Substitutions in a nanobody against a Caldisphaera metallopeptidase

The target is a metallopeptidase from Caldisphaera sp., possibly a single domain of it: MIKYQKDIKLENLVRCVILSLNMDYIKQDNVFIIRSFNTKTKAVARIYSIPSAIRYVMKIEPIYVIEIISEKFDKLTYDEKVKVIIHELLHIPIGFTGGLRPHGDKVNERIVNKLFKKINLENCIY

The starting nanobody, numbered sequentially along its chain: QVQLVESGGGSVQAGGSLRLSCAASGVSLSDNRMGWFRQAPGKQREFVAAINWIIDEDYYADSVKGRFTITRDNAKNTMYLQMDSLKPEDTAVYYCNARIFISMNNVRNYWGQGTQVTVSS

Folding the sequences together gives this model.
């Protein structure tokens, strides 16, 4: 059975990455970070949003959930963990609209590696 | 010491154009997020436009999108705001801002002195 759990240290790392990349368009109170256990997936992380039709009916703001697949993520080096986090954050569009940017020219390994080189890891303790 | 100096404000009739400049010292444009904010009399300071060199993105408030363009000259360490199709509601003091990440609990914002933009109908 899949188990979900909050992790304050992981949450702090994600928020530190947001700040260090100056992603001030991200409404951090509307981004939730959770761990999962016992998942059968090749993914290391996933990001979820709420479809716009549902948000309209329910009168809710855009939100995002970043799921960290614990069994895959915990095997990574610190640098690899930061790159996973950058990747998921890149799916959040400018304007914080509740959509997701697809993989492509704005969400890919090349961009993740470029941003990783710019980030100061000494300021993001996990 | 970080210093930001705005210039280029003035009075213009509706439909006109102005170009604001923000000269920076003590901070490099290429290492930070730089932006423009404005404050009309009796209102809170509001976001106008930003350019984030780290993620290579520029973004605008909805009220100015399509009319304002943010640009830079790295050699002069200067950011610009080209304001076209100006409206009376654009009347405000415009501030240059630098947002600098120091640590998780220490994000600093630096502000210039402001430059007045007045748009008459």
């Amino acid at each position: 059975m899949i188990k979900y759990q909050k992790d304050i240290k992981l949450e702090n790392l994600v928020r530190c990455v947001i700040l260090s990349l100056n992603m001030d368009y991200i409404k951090q109170d509307n981004v939730f970070i959770i761990r999962s256990f016992n998942t059968k997936t090749k993914a290391v992380a996933r990001i979820y949003s709420i479809p716009s039709a549902i948000r309209y009916v329910m009168k809710i703001e855009p939100i995002y959930v970043i799921e960290i697949i614990s069994e895959k993520f915990d095997k990574l080096t610190y640098d690899e963990k930061v790159k996973v986090i950058i990747h998921e954050l890149l799916h959040i569009p400018i304007g914080f609209t509740g959509g997701l940017r697809p993989h492509g020219d704005k969400v890919n390994e090349r961009i993740v590696n470029k941003l990783f080189k710019k980030i100061n890891l000494e300021n993001c303790i996990y | 010491q970080v210093q930001l100096v705005e210039s280029g404000g003035g009075s213009v009739q509706a439909g006109g154009s102005l170009r604001l400049s923000c000269a920076a010292s003590g901070v490099s444009l290429s290492d930070n997020r730089m932006g423009w904010f404005r404050q009309a009399p009796g209102k809170q300071r509001e976001f106008v436009a930003a350019i984030n060199w780290i993620i290579d993105e520029d973004y605008y408030a909805d009220s100015v999108k399509g009319r304002f363009t943010i640009t830079r000259d790295n050699a002069k360490n200067t950011m610009y705001l080209q304001m076209d199709s100006l409206k009376p509601e654009d009347t405000a003091v415009y501030y240059c801002n630098a947002r600098i990440f120091i640590s998780m609990n220490n994000v600093r914002n630096y502000w210039g002195q402001g430059t007045q933009v007045t748009v008459s109908s």

Every structure and binding outcome here is a prediction, and nothing has been measured.

What does R33K, written R33→K, do in the combination R33→K/E57→F/R99→Q? Prediction: the mutant scores far below the starting design, which remains the working design. Originally, R33 in CDR1 forms a salt bridge with target D24, E57 in CDR2 forms another with target R101, and R99 in CDR3 hydrogen-bonds to target N22. The mutant cannot be placed reliably on the target. Removing two charged side chains may be costly, but no single substitution can be blamed.

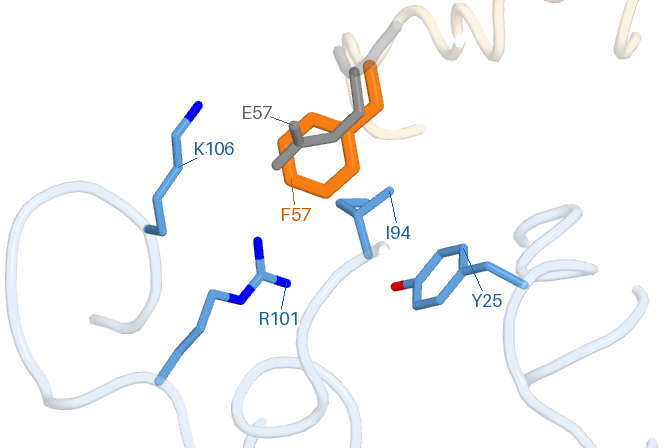
E57→F near target Y25, I94, R101 and K106, with the old side chain gray, the new one orange and the target's residues blue. Only one of the repeated predictions is pictured each time, with dashes for its possible hydrogen bonds; the text counts only contacts that most of the models share.

How does I55→K in CDR2 fare? Prediction: it scores far below the working design. I55 nestles against target M23, Y25 and L115, a largely hydrophobic patch. With lysine the binding position becomes uncertain, plausibly because a charge is expensive to bury there.

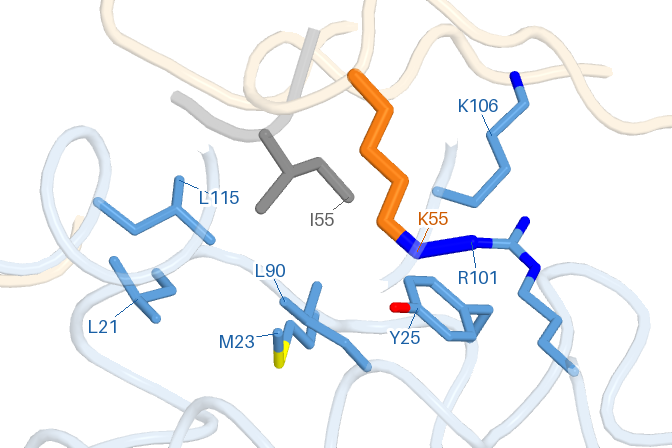
I55→K near target M23, Y25 and L115.

What about I55→Y? Prediction: this also lands far below the working design. No dependable complex emerges to show the new contacts. Tyrosine is uncharged but bulky and polar at its tip, so both substitutions together suggest that the patch prefers a compact, nonpolar side chain.

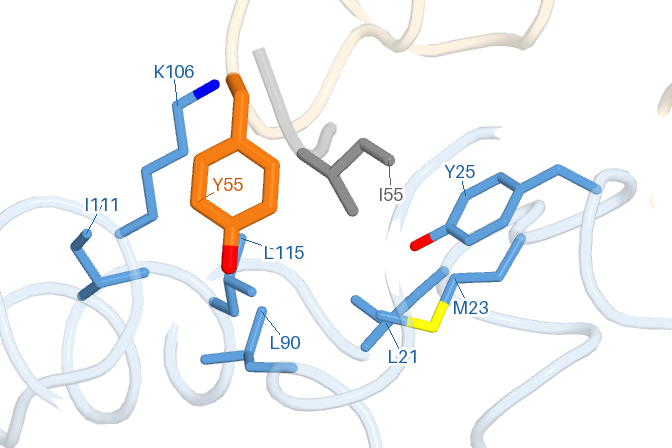
I55→Y laid onto the earlier design's pose, near target M23, Y25 and L115.

What happens with M34→I/R99→Y/M104→I? Prediction: the score falls far below that of the working design. M34 in CDR1 has no consistent target contact, whereas in CDR3, R99 hydrogen-bonds to target N22 and M104 rests against target R15 and C16. The mutant's placement is unresolved. Both mutants that replace R99 fare badly, although each carries other substitutions that could be responsible.

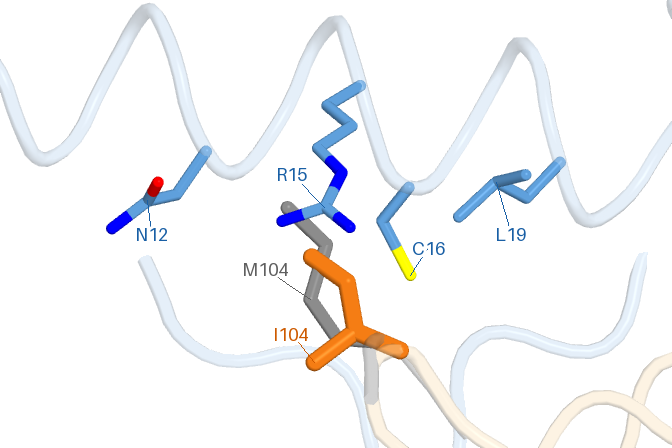
M104→I near target R15, C16 and L19.

Does I54→M in CDR2 make a difference? Prediction: it scores about level with the working design and is not kept. Like isoleucine, methionine lies against target L21 and K118 and preserves the backbone hydrogen bond to K118, so this spot seems to accept either hydrophobic shape. Binder R99 loses its backbone hydrogen bond to target N22, and binder F101 its contact with target N123, at no evident cost.

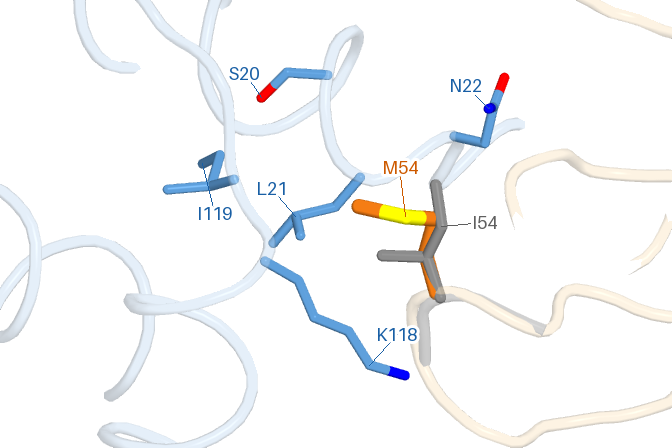
I54→M near target L21 and K118.

What is the effect of R33→H? Prediction: the mutant scores far below the working design. Arginine reaches target N22 and pairs with D24, while the histidine version finds no convincing fit. Histidine is shorter and mostly neutral, so it probably cannot sustain the salt bridge.

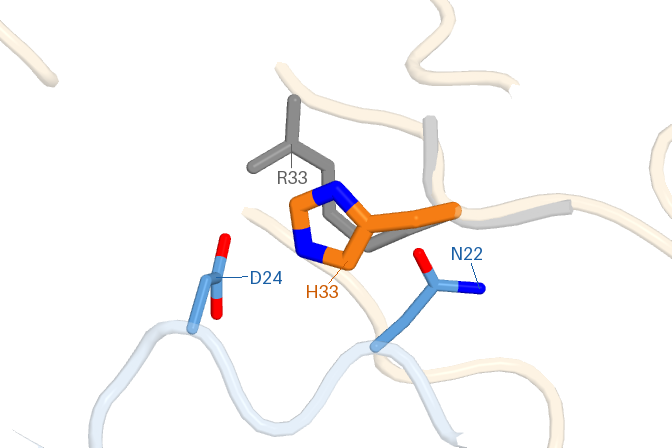
R33→H near target N22 and D24.

How does I102→Y in CDR3 compare? Prediction: it scores above the working design and takes its place. Both residues hydrogen-bond to target N123 through their backbone, and binder W53 loses a backbone hydrogen bond to target K118. These contacts do not explain the gain.

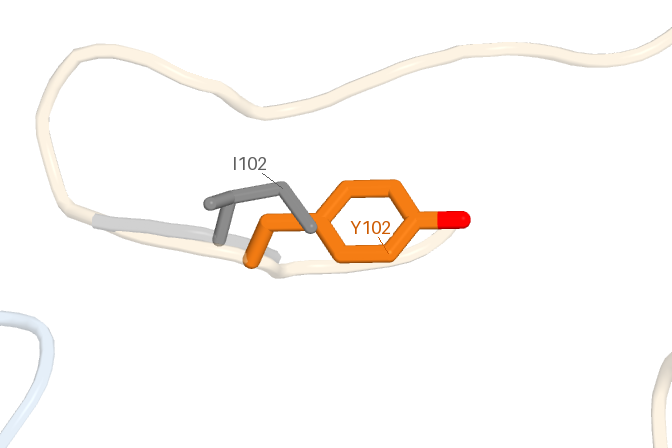
I102→Y, with no target residue close enough to be drawn.

What comes of R33→K/F101→V/N105→Y? Prediction: the trio scores above the working design, and all three substitutions are carried forward. K33 retains the contact with target N22 and the salt bridge to D24, showing that lysine can serve here. In CDR3, F101 touched target L19, S20 and N123, while the smaller valine touches only L19. Position 105 makes no lasting contact before or after.

Elsewhere, binder R99 gains a salt bridge to target D24, while binder Y59 loses contact with D24 and binder M104 loses a backbone hydrogen bond to target N123. A second positive partner for D24 may help, but the credit cannot be divided among the substitutions.

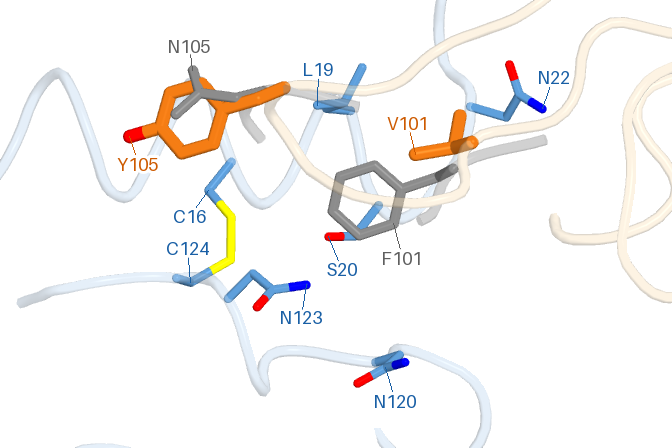
F101→V and N105→Y near target L19, S20 and N123.

What does E57→R do? Prediction: it drops far below the working design. E57 sits against target I94 and now forms salt bridges with both target R101 and K106. Arginine still touches I94, adds contact with target L90 and hydrogen-bonds to the backbone of L90 and K106, but it puts a positive charge beside R101. Binder I54 also loses its backbone hydrogen bond to target K118. Trading attraction for repulsion likely outweighs the new contacts.

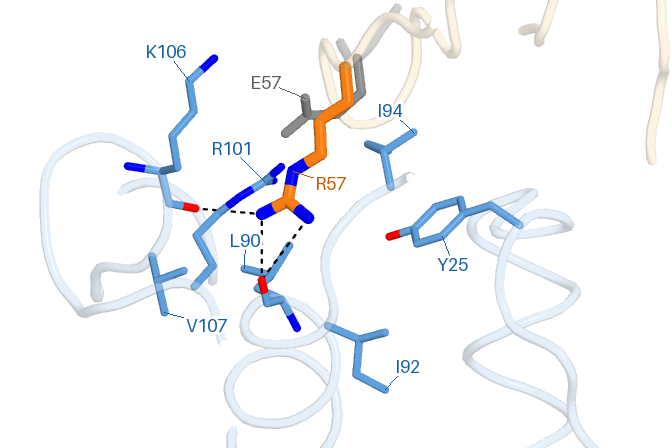
E57→R near target L90, I94, R101 and K106.

Where does S28→I/V101→Y/M104→V land? Prediction: below the working design, which stays as it is. Position 28 in CDR1 has no stable contact either way. Y101 keeps target L19, adds S20 and hydrogen-bonds to the backbone of N120, while V104 keeps target C16 and adds N123 and C124. Binder I55, however, loses a contact with target L21. Extending CDR3 contacts may unsettle CDR2, though the cause is not isolated.

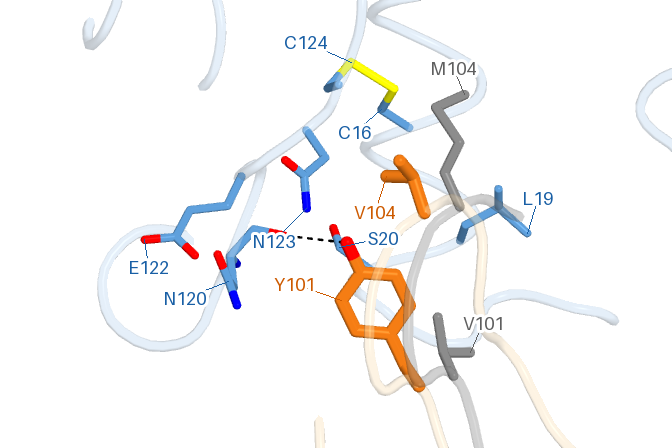
V101→Y and M104→V near target C16, L19, S20, N120, N123 and C124.

How does Y59→W in CDR2 fare? Prediction: this mutant scores above the working design and replaces it. By this stage Y59 leans only on target I94, whereas tryptophan reaches both I94 and Y25. Its broader ring probably covers these hydrophobic side chains more fully.

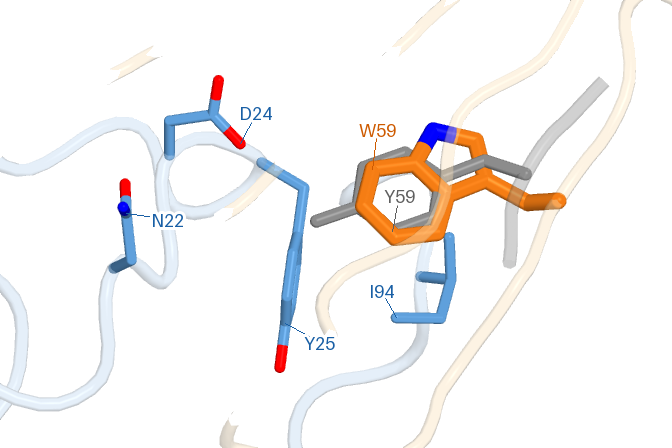
Y59→W near target Y25 and I94.

And V101→A? Prediction: the result is far below the working design. Alanine touches target L19 just as valine does, so the contacts alone do not account for the drop. A lone methyl group may cover the leucine too thinly or support the binder's loop less well.

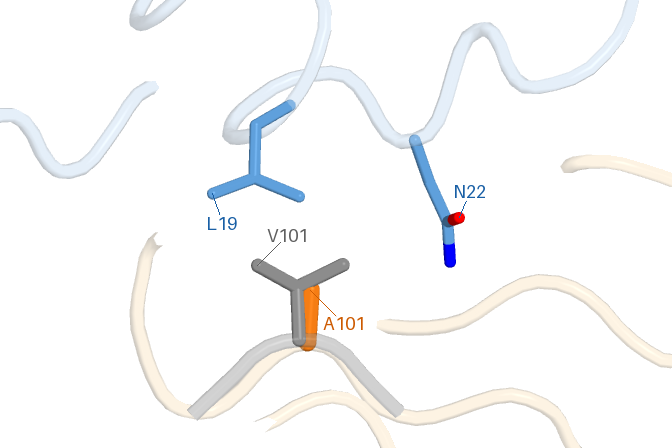
V101→A near target L19 and N22.

What follows from K33→L? Prediction: it scores far below the working design. Leucine still meets target N22 and D24 but cannot form a salt bridge, and binder R99 loses its own bridge to D24 as well. Taken with the histidine result, this suggests that position 33 needs a long, positively charged side chain.

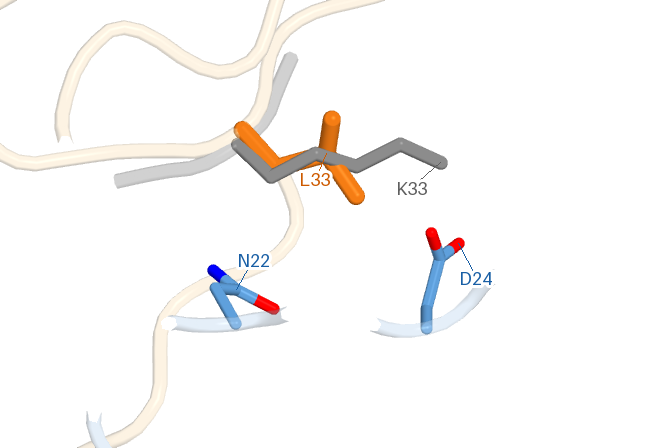
K33→L near target N22 and D24.

Does N32→K in CDR1 matter? Prediction: the score is essentially unchanged, and N32 stays. Asparagine only grazes target N22, and lysine makes no persistent contact. A positive charge appears to add little here, where it finds no partner.

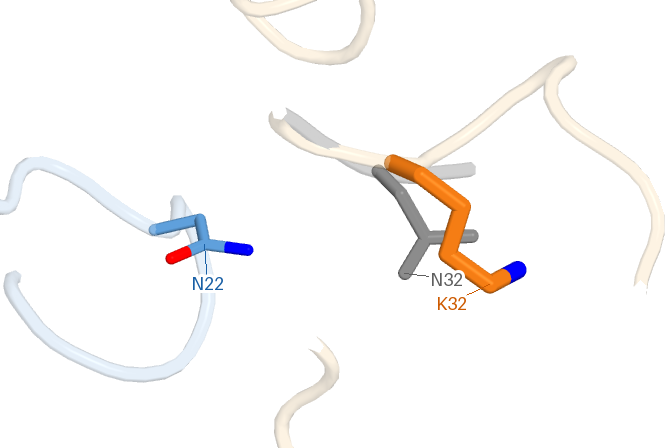
N32→K near target N22.

What happens with N52→L/D56→P/Y102→E? Prediction: the mutant falls far below the working design. N52 in CDR2 hydrogen-bonds to the backbone of target L21 and N22, while binder D56 just brushes target K106 and K114, and binder Y102 brushes target N123. The mutant has no trustworthy binding position. Leucine cannot make those side-chain hydrogen bonds, and proline may distort CDR2, but their effects cannot be separated from that of Y102→E.

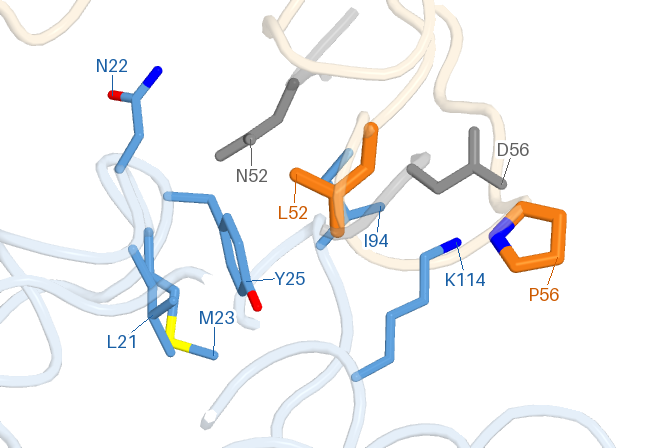
N52→L and D56→P near target L21, N22 and K114.

The best design overall carries R33→K/Y59→W/F101→V/I102→Y/N105→Y. It scores far above the start, with a confidently predicted interface: QVQLVESGGGSVQAGGSLRLSCAASGVSLSDNKMGWFRQAPGKQREFVAAINWIIDEDWYADSVKGRFTITRDNAKNTMYLQMDSLKPEDTAVYYCNARIVYSMYNVRNYWGQGTQVTVSS

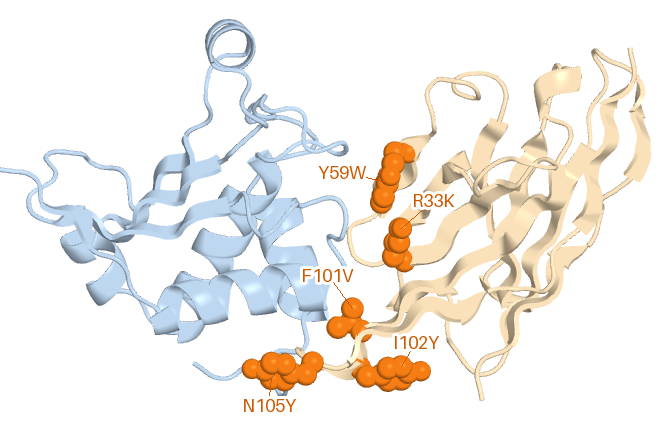
The whole final complex, with the target pale blue, the binder pale orange and the side chains that differ from the start as orange spheres.

The predictions favor a binder that grips the target loop from N22 to Y25 and matches the nearby charges. Binder position 33 suits lysine or arginine facing target D24, with binder R99 engaging both N22 and D24. An acidic residue at binder 57 complements target R101 and K106. Binder N52 anchors the target backbone at L21 and N22, though it was never changed alone.

Around these polar contacts, the predictions favor well-fitted hydrophobic side chains: isoleucine or methionine at binder 54 against target L21 and K118, isoleucine at 55 against target M23, Y25 and L115, tryptophan at 59 over target Y25 and I94, and valine at 101 on target L19. Tyrosine at 102 is also favored, for unclear reasons. They argue against histidine or leucine at 33, lysine or tyrosine at 55, a positive charge at 57 and alanine at 101.